The target was a thioredoxin family protein.

Target sequence: MTSLAPTHTSAPTHTSTETRTATPLLLLFGSKTSGQARRLDGFVAHVVQRRHNHGTFRYRIVDIEDRPDLFDRFHVTDVPTLLVIDDGRVQGRLVGFHQPKAVEELLTPWLH

Starting minibinder sequence: SYKQEAQEFKRIYEDLARDFKSIRENLDGDTQAKLADVLERTNVLLFNIEEFVEEDEAELSPATKELAQLLIKLSPELIAAIKAAMAQ

Predicted starting complex, target first:
Amino acid sequence: MTSLAPTHTSAPTHTSTETRTATPLLLLFGSKTSGQARRLDGFVAHVVQRRHNHGTFRYRIVDIEDRPDLFDRFHVTDVPTLLVIDDGRVQGRLVGFHQPKAVEELLTPWLH
Amino acid sequence: SYKQEAQEFKRIYEDLARDFKSIRENLDGDTQAKLADVLERTNVLLFNIEEFVEEDEAELSPATKELAQLLIKLSPELIAAIKAAMAQ
Repeated sequence: MTSLAPTHTSAPTHTSTETRTATPLLLLFGSKTSGQARRLDGFVAHVVQRRHNHGTFRYRIVDIEDRPDLFDRFHVTDVPTLLVIDDGRVQGRLVGFHQPKAVEELLTPWLH
Repeated sequence: SYKQEAQEFKRIYEDLARDFKSIRENLDGDTQAKLADVLERTNVLLFNIEEFVEEDEAELSPATKELAQLLIKLSPELIAAIKAAMAQ
């Protein structure tokens, strides 16, 4: 099952040392008909809100039926897929359905 | 206007992305990596413009300028090489 072996990105690198950076962006690539995408969305919301991080990220859901062009733009082939974007680059991704712990581990470098 | 500037970058980006897909196997690995990085940063910028314009207007203007400078700095030799490869 090669779909569960995404490009493993090492710990996020803040290559910029400037004091002002754009707010990091979470993109959840999903589908209205995917229960796994809906569940992953709930896990993201829980992790962010529970840890008092409601202002830490911008968060958007991209539906394959509405914006297939964005799937191509960001090289997303699996539903669901979660991207963390910071400093103008994709800093991490979580391909496929995962439990809340994996979501938390992905986001930990930005969480308080 | 910032919106007109963003739309012009969108057009330039779409042309470049189309050309990049057709010729990238012909570029050396270092040049391919640099172009891929520029395209990724452009993809993120375009998403921010499209989805957050009301929220990020001031911050998008500096990011748009930075991206334009990267494209300009990268572009004369790379665009010429891409166009030459496409003409062949």

All structures and binding outcomes described here were computed by a structure prediction model, and none was measured in an experiment.

The first variant made the replacement N43L in helix 2 of the starting design, the initial template, and predicted binding was weaker. N43 had hydrogen-bonded to the backbone of target R73 and rested against target R73 and F74. With leucine, the binder could no longer be placed with confidence. Leucine is similar in size but has no polar group, so the lost hydrogen bond was a plausible cause.

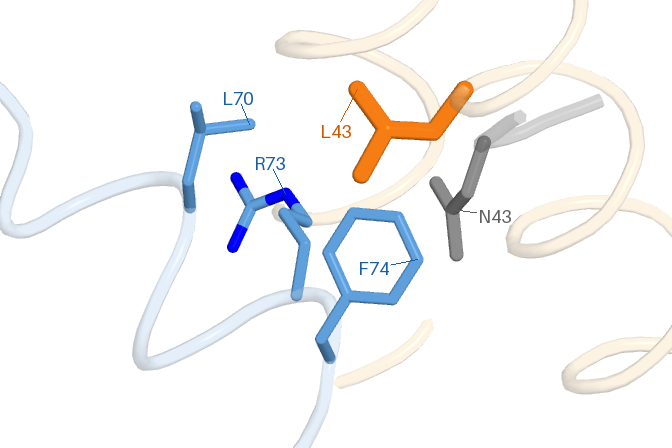
N43L beside target L70, R73 and F74, with the old side chain in gray, the new one in orange and target residues in blue. These views use one predicted model apiece and draw its polar contacts as dashes; only those that persist from model to model count as bonds in the text.

E40P, also in helix 2, was predicted to be harmful. E40 had lain against V90 on a target strand and hydrogen-bonded to its backbone, whereas the variant had no reliable docking position. Proline cannot make that side-chain bond and tends to break helices, and either effect could have been responsible.

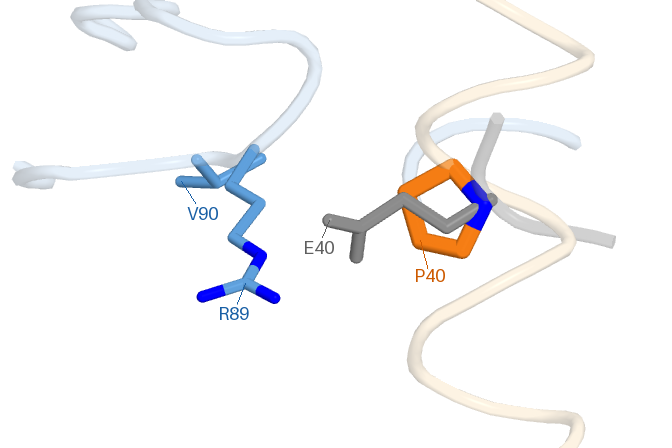
E40P with target R89 and V90.

Replacing F52 of helix 2 with glutamine, F52Q, left predicted binding about the same. The ring had touched target L25, R58 and R60, while glutamine only grazed target R20. The binder shifted, and its F47 lost contact with target F74. The ring at position 52 therefore seemed dispensable, but with no gain the template was kept.

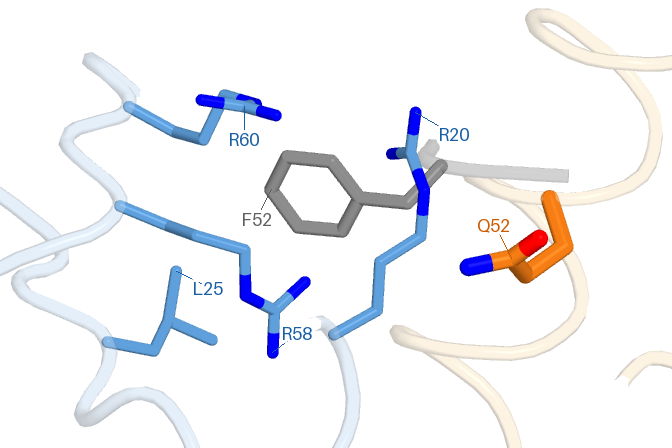
F52Q among target R20, L25, R58 and R60.

A variant combining E40P and V44L was expected to be a weaker binder. V44, in helix 2, had fitted against target F74, I85 and G88, and E40 had held target V90, but the new complex was too uncertain to assign contacts. Since proline had already been harmful alone, this said little about whether leucine fitted at position 44.

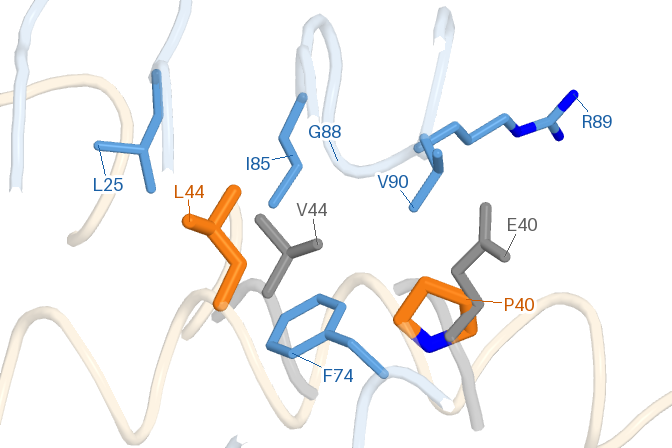
V44L and E40P with target L25, F74, I85, G88, R89 and V90.

With F47I in helix 2, predicted binding was weaker. F47 had covered a hydrophobic patch of target L25, L27, L70 and F74 and also touched target R60. The isoleucine variant found no convincing position on the target. Hydrophobicity alone was apparently insufficient, perhaps because a shorter, branched side chain could not span the patch as a flat ring did.

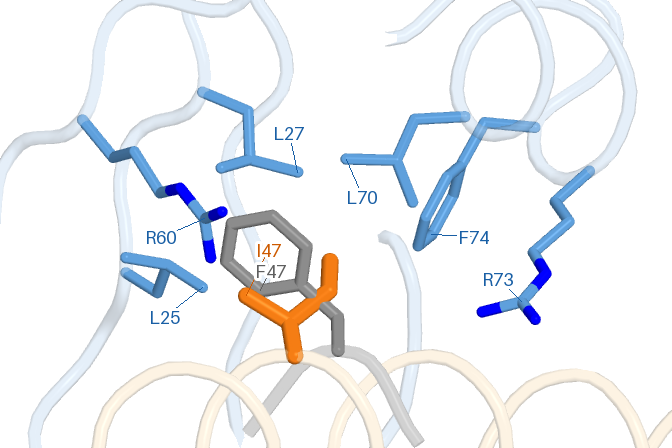
F47I with target L25, L27, R60, L70, R73 and F74.

V44T and E50W, made together in helix 2, were predicted to be harmful. The template's V44 had sat against target F74, I85 and G88, and its E50 had formed salt bridges with target R67 and R73. The variant gave no dependable complex. Threonine put a hydroxyl into a largely nonpolar site, and tryptophan removed a charge suited to the arginines, so either could have caused the loss.

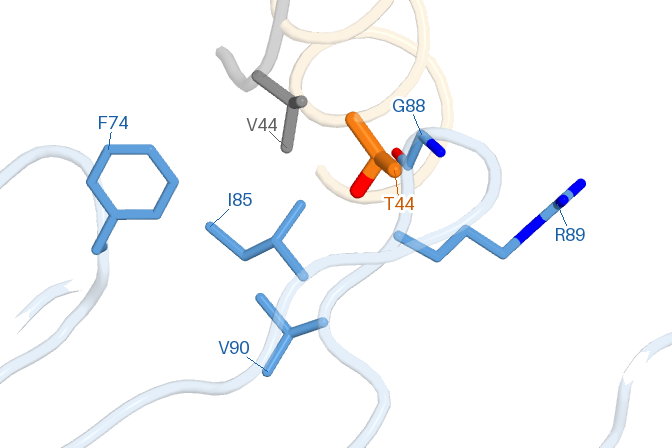
V44T, laid onto the template's pose, with target F74, I85, G88, R89 and V90.

The next variant paired Q4E in helix 1 with E55D in the loop after helix 2, and predicted binding was much stronger. Position 4 had no persistent target contact before or after, and D55 gave up the salt bridge that E55 had made with target R60. The binder moved: its N43 gained backbone and side-chain hydrogen bonds to target R73, while its F52 left target R58. The new seating may have helped, but the replaced residues' own contacts did not explain the gain, and neither could be credited alone. This variant became the template.

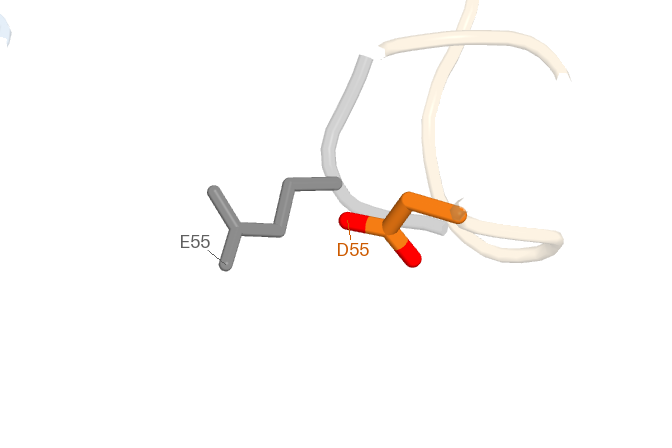
E55D, with the old binder laid onto the new pose and no target residue near enough to draw.

N48F, in helix 2 of the new template, made predicted binding much weaker. N48 had hydrogen-bonded to target R58, and with phenylalanine the binder's placement became uncertain. The ring removed a polar partner for the arginine and may have been hard to accommodate in this pose.

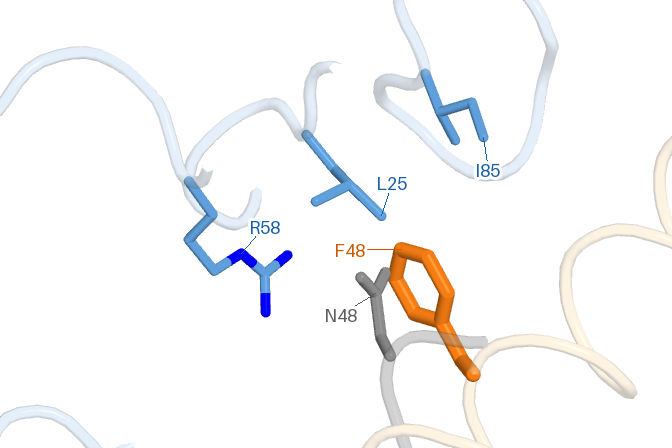
N48F near target L25, R58 and I85.

E51Q in helix 2 was predicted to be harmless, though it brought no gain and was not kept. E51 had formed salt bridges with target R58 and R60 and leaned on the latter, whereas glutamine made only a hydrogen bond to R60. Binder D55 picked up a salt bridge with that same arginine, which may have compensated for the missing charge.

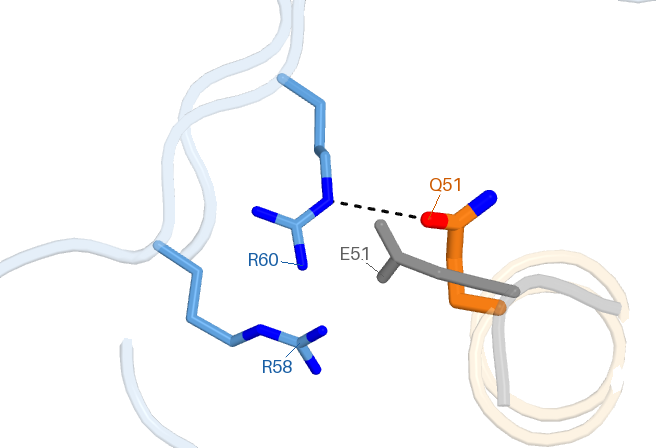
E51Q with target R58 and R60.

The helix 2 pair R41Q and N48Y was expected to bind about as well as the template, which was retained. Glutamine kept the contact of R41 with target R89 without placing a positive charge beside it. Tyrosine traded the hydrogen bond to target R58 for packing against target L25, and the binder shifted. An aromatic ring was thus not excluded at position 48, although its hydroxyl or the accompanying R41Q might have been what made it tolerable.

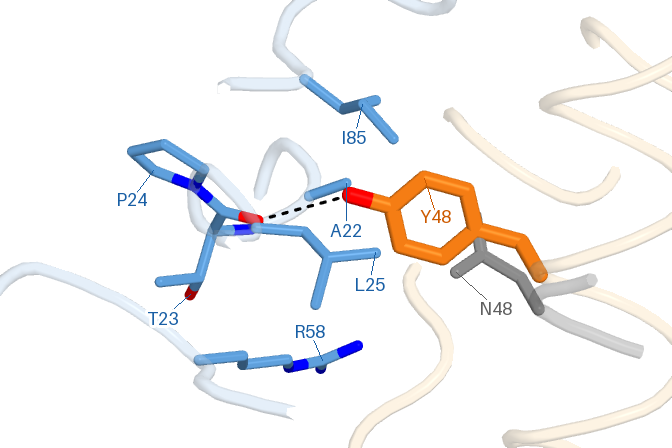
N48Y with target A22, T23, P24, L25, R58 and I85.

Predicted binding was weaker after N43E. In this template, N43 had hydrogen-bonded to both the backbone and the side chain of target R73 and packed against R73 and F74. In a shifted pose, glutamate still touched R73 and found a hydrogen bond to target H75, but the other contacts were gone. The short amide's geometry appeared to matter more than a negative charge near the arginine.

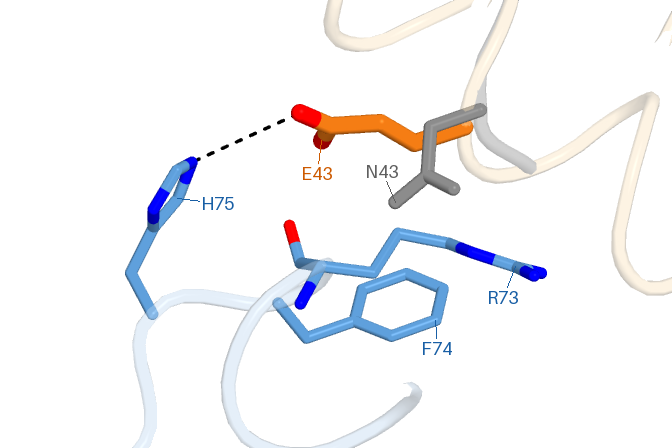
N43E with target R73, F74 and H75, the old binder laid onto the new pose.

R41K together with F52Y made no appreciable difference to predicted binding, and neither was carried forward. Lysine packed against target G88 instead of R89, though its positive charge stayed close to R89, and binder E40 lost its packing on target V90. Position 52 had no lasting target contact with either ring, consistent with its earlier tolerance of glutamine.

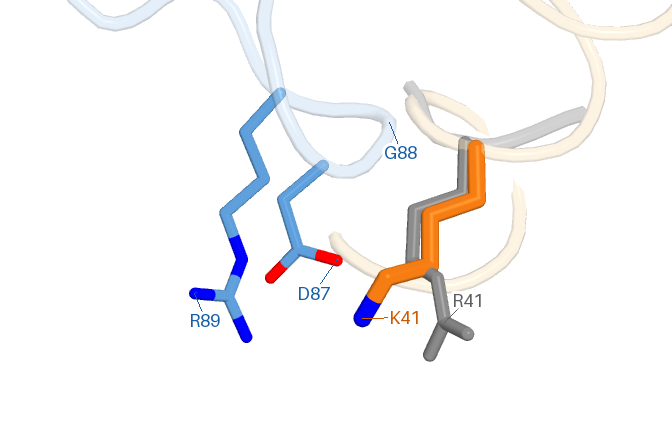
R41K beside target D87, G88 and R89.

The helix 2 replacement L46M was predicted to be harmful. Methionine lay against target R73 just as leucine had, but neighboring contacts changed. Binder N43 lost its hydrogen bonds to the R73 side chain, and binder F47 lost target F74 while gaining target R60. The longer, more flexible side chain may have disturbed the fit around that target helix.

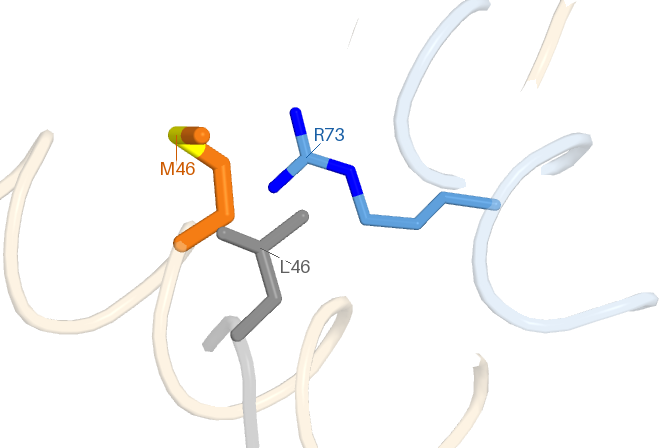
L46M beside target R73.

Combining E5M in helix 1 with R41Q left predicted binding essentially unchanged, and the template stayed. Neither residue at position 5 made a consistent target contact. Q41 again touched target R89 without the like charge, and the binder shifted. As in the earlier pairing, removing that apparent repulsion brought no net benefit.

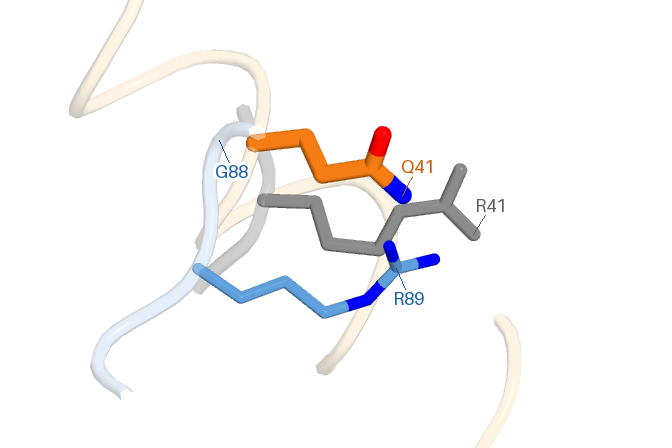
R41Q with target G88 and R89.

The E40Q variant was expected to be a much stronger binder. Glutamine kept the contacts of glutamate, lying against target R89 and V90 and hydrogen-bonding to the V90 backbone. The differences arose elsewhere as the binder repositioned: E5 in its helix 1 now touched target T19 and formed a salt bridge with target R20 and a hydrogen bond to its backbone. Binder N43 lost its bonds to the side chain of target R73 and its contact with target F74. An amide can donate as well as accept hydrogen bonds, so it may have suited the strand backbone better and favored a pose that engaged helix 1. This variant became the template.

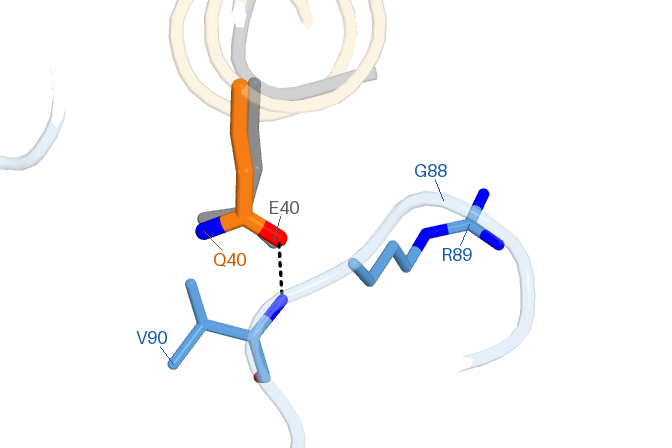
E40Q with target G88, R89 and V90.

F47Y and S75A together were predicted to be helpful, and both entered the template. Tyrosine covered target L25, L27 and L70 as phenylalanine had, and binder position 75, in helix 3, had no stable target contact either way. The contacts therefore did not explain the gain. Tyrosine may have suited a hydrophobic patch rimmed by arginines, or alanine may have steadied its helix, but the effects were not separated.

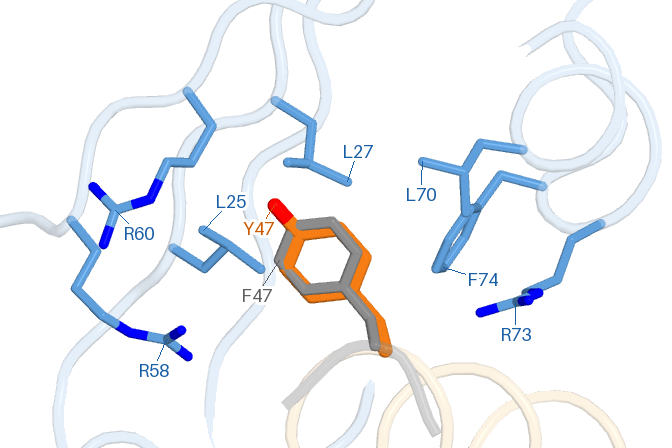
F47Y among target L25, L27, R58, R60, L70, R73 and F74.

With E5S and R41W, predicted binding was much weaker. E5 had held target R20 through packing, a salt bridge and a hydrogen bond to its backbone, and R41 had rested on target R89. The variant could not be docked with confidence. Serine lacks the reach and charge of glutamate, and tryptophan may have been too bulky where glutamine and lysine had been tolerated. Either could have accounted for the result.

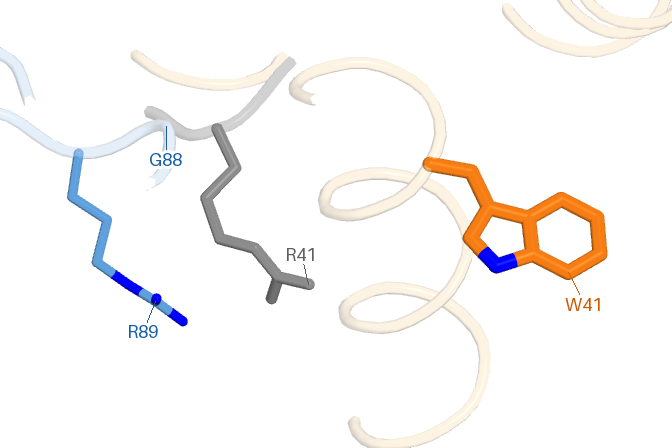
R41W, laid onto the template's pose, with target G88 and R89.

N43D combined with the reversion Y47F gave what was expected to be a weaker binder. Aspartate still touched target R73 but lost the hydrogen bond to its backbone, plausibly because a carboxylate cannot donate one. Phenylalanine kept the contacts with target L25, L27 and L70, and binder E8 gained one with target T19. The result agreed with the other replacements of N43, although removing the tyrosine hydroxyl could also have contributed.

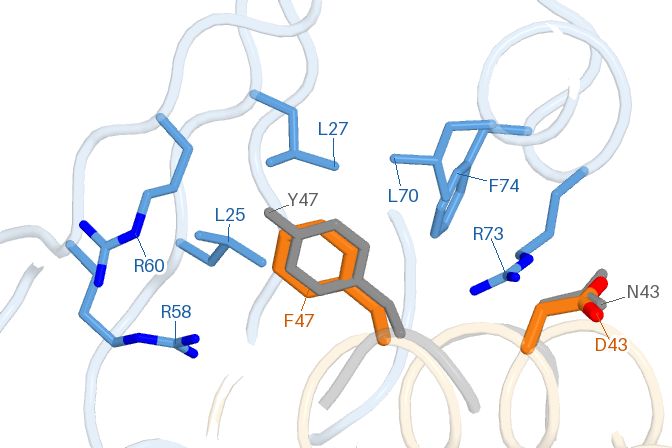
Y47F and N43D with target L25, L27, R58, R60, L70, R73 and F74.

E8Q and F9D, both in helix 1, were predicted to be very harmful as a pair. E8 and F9 had both packed against target T21, with E8 also hydrogen-bonding to it, whereas the new residues only brushed it. Binder I12 lost T21 too, and target R20 lost its salt bridge with binder E5 and its packing with binder N48. Exchanging a hydrophobic ring for a charge may have loosened this face of helix 1, though the share of E8Q was unknown.

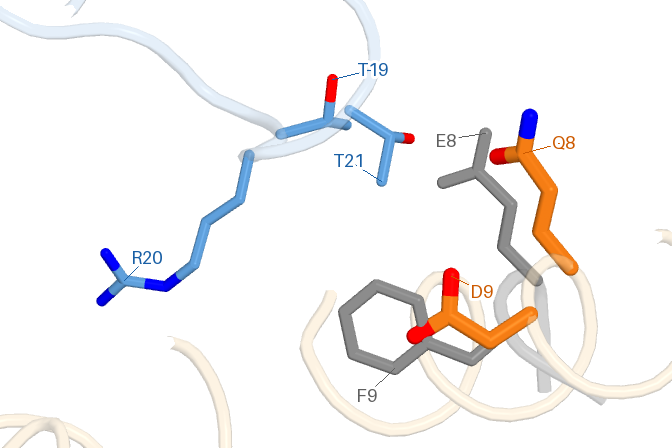
E8Q and F9D with target T19, R20 and T21.

The best design overall was the template carrying Q4E, E40Q, F47Y, E55D and S75A. Its predicted binding was much stronger than that of the starting design, and its interface was modelled with confidence.

Final sequence: SYKEEAQEFKRIYEDLARDFKSIRENLDGDTQAKLADVLQRTNVLLYNIEEFVEDDEAELSPATKELAQLLIKLAPELIAAIKAAMAQ

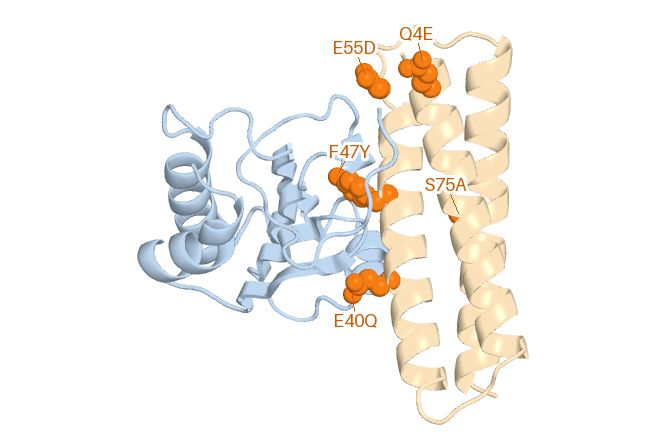
The whole final complex, with the target in pale blue, the binder in pale orange and the side chains that differ from the start as orange spheres.

Against this target, the predictions favored a binder whose helix 2 presented a hydrophobic center with polar edges. The center was an aromatic ring at position 47, tyrosine in the best design, over target L25, L27 and L70, with valine at 44 against target F74, I85 and G88. Neutral amides were preferred where the target offered its backbone: glutamine at 40 for target V90, the only large gain traced to a single replacement, and asparagine at 43 for target R73, with leucine at 46 alongside.

Around this center, the favored design met the target's arginines with acidic and polar side chains. Binder D37 paired with target R89, E50 with target R67 and R73, and E51 with target R20, R58 and R60, while N48 hydrogen-bonded to target R58. Of these, D37 was never varied, and E51 tolerated glutamine. Helix 1 extended the interface, with E5 on target R20 and E8, F9 and I12 on target T21. Binder positions 41 and 52 accepted moderate changes in earlier templates.

The predictions disfavored proline at binder position 40, leucine or glutamate at 43, methionine at 46, isoleucine at 47 and phenylalanine at 48. On the less specific evidence of paired replacements, they also favored keeping V44, E50 and the helix 1 residues that faced target R20 and T21.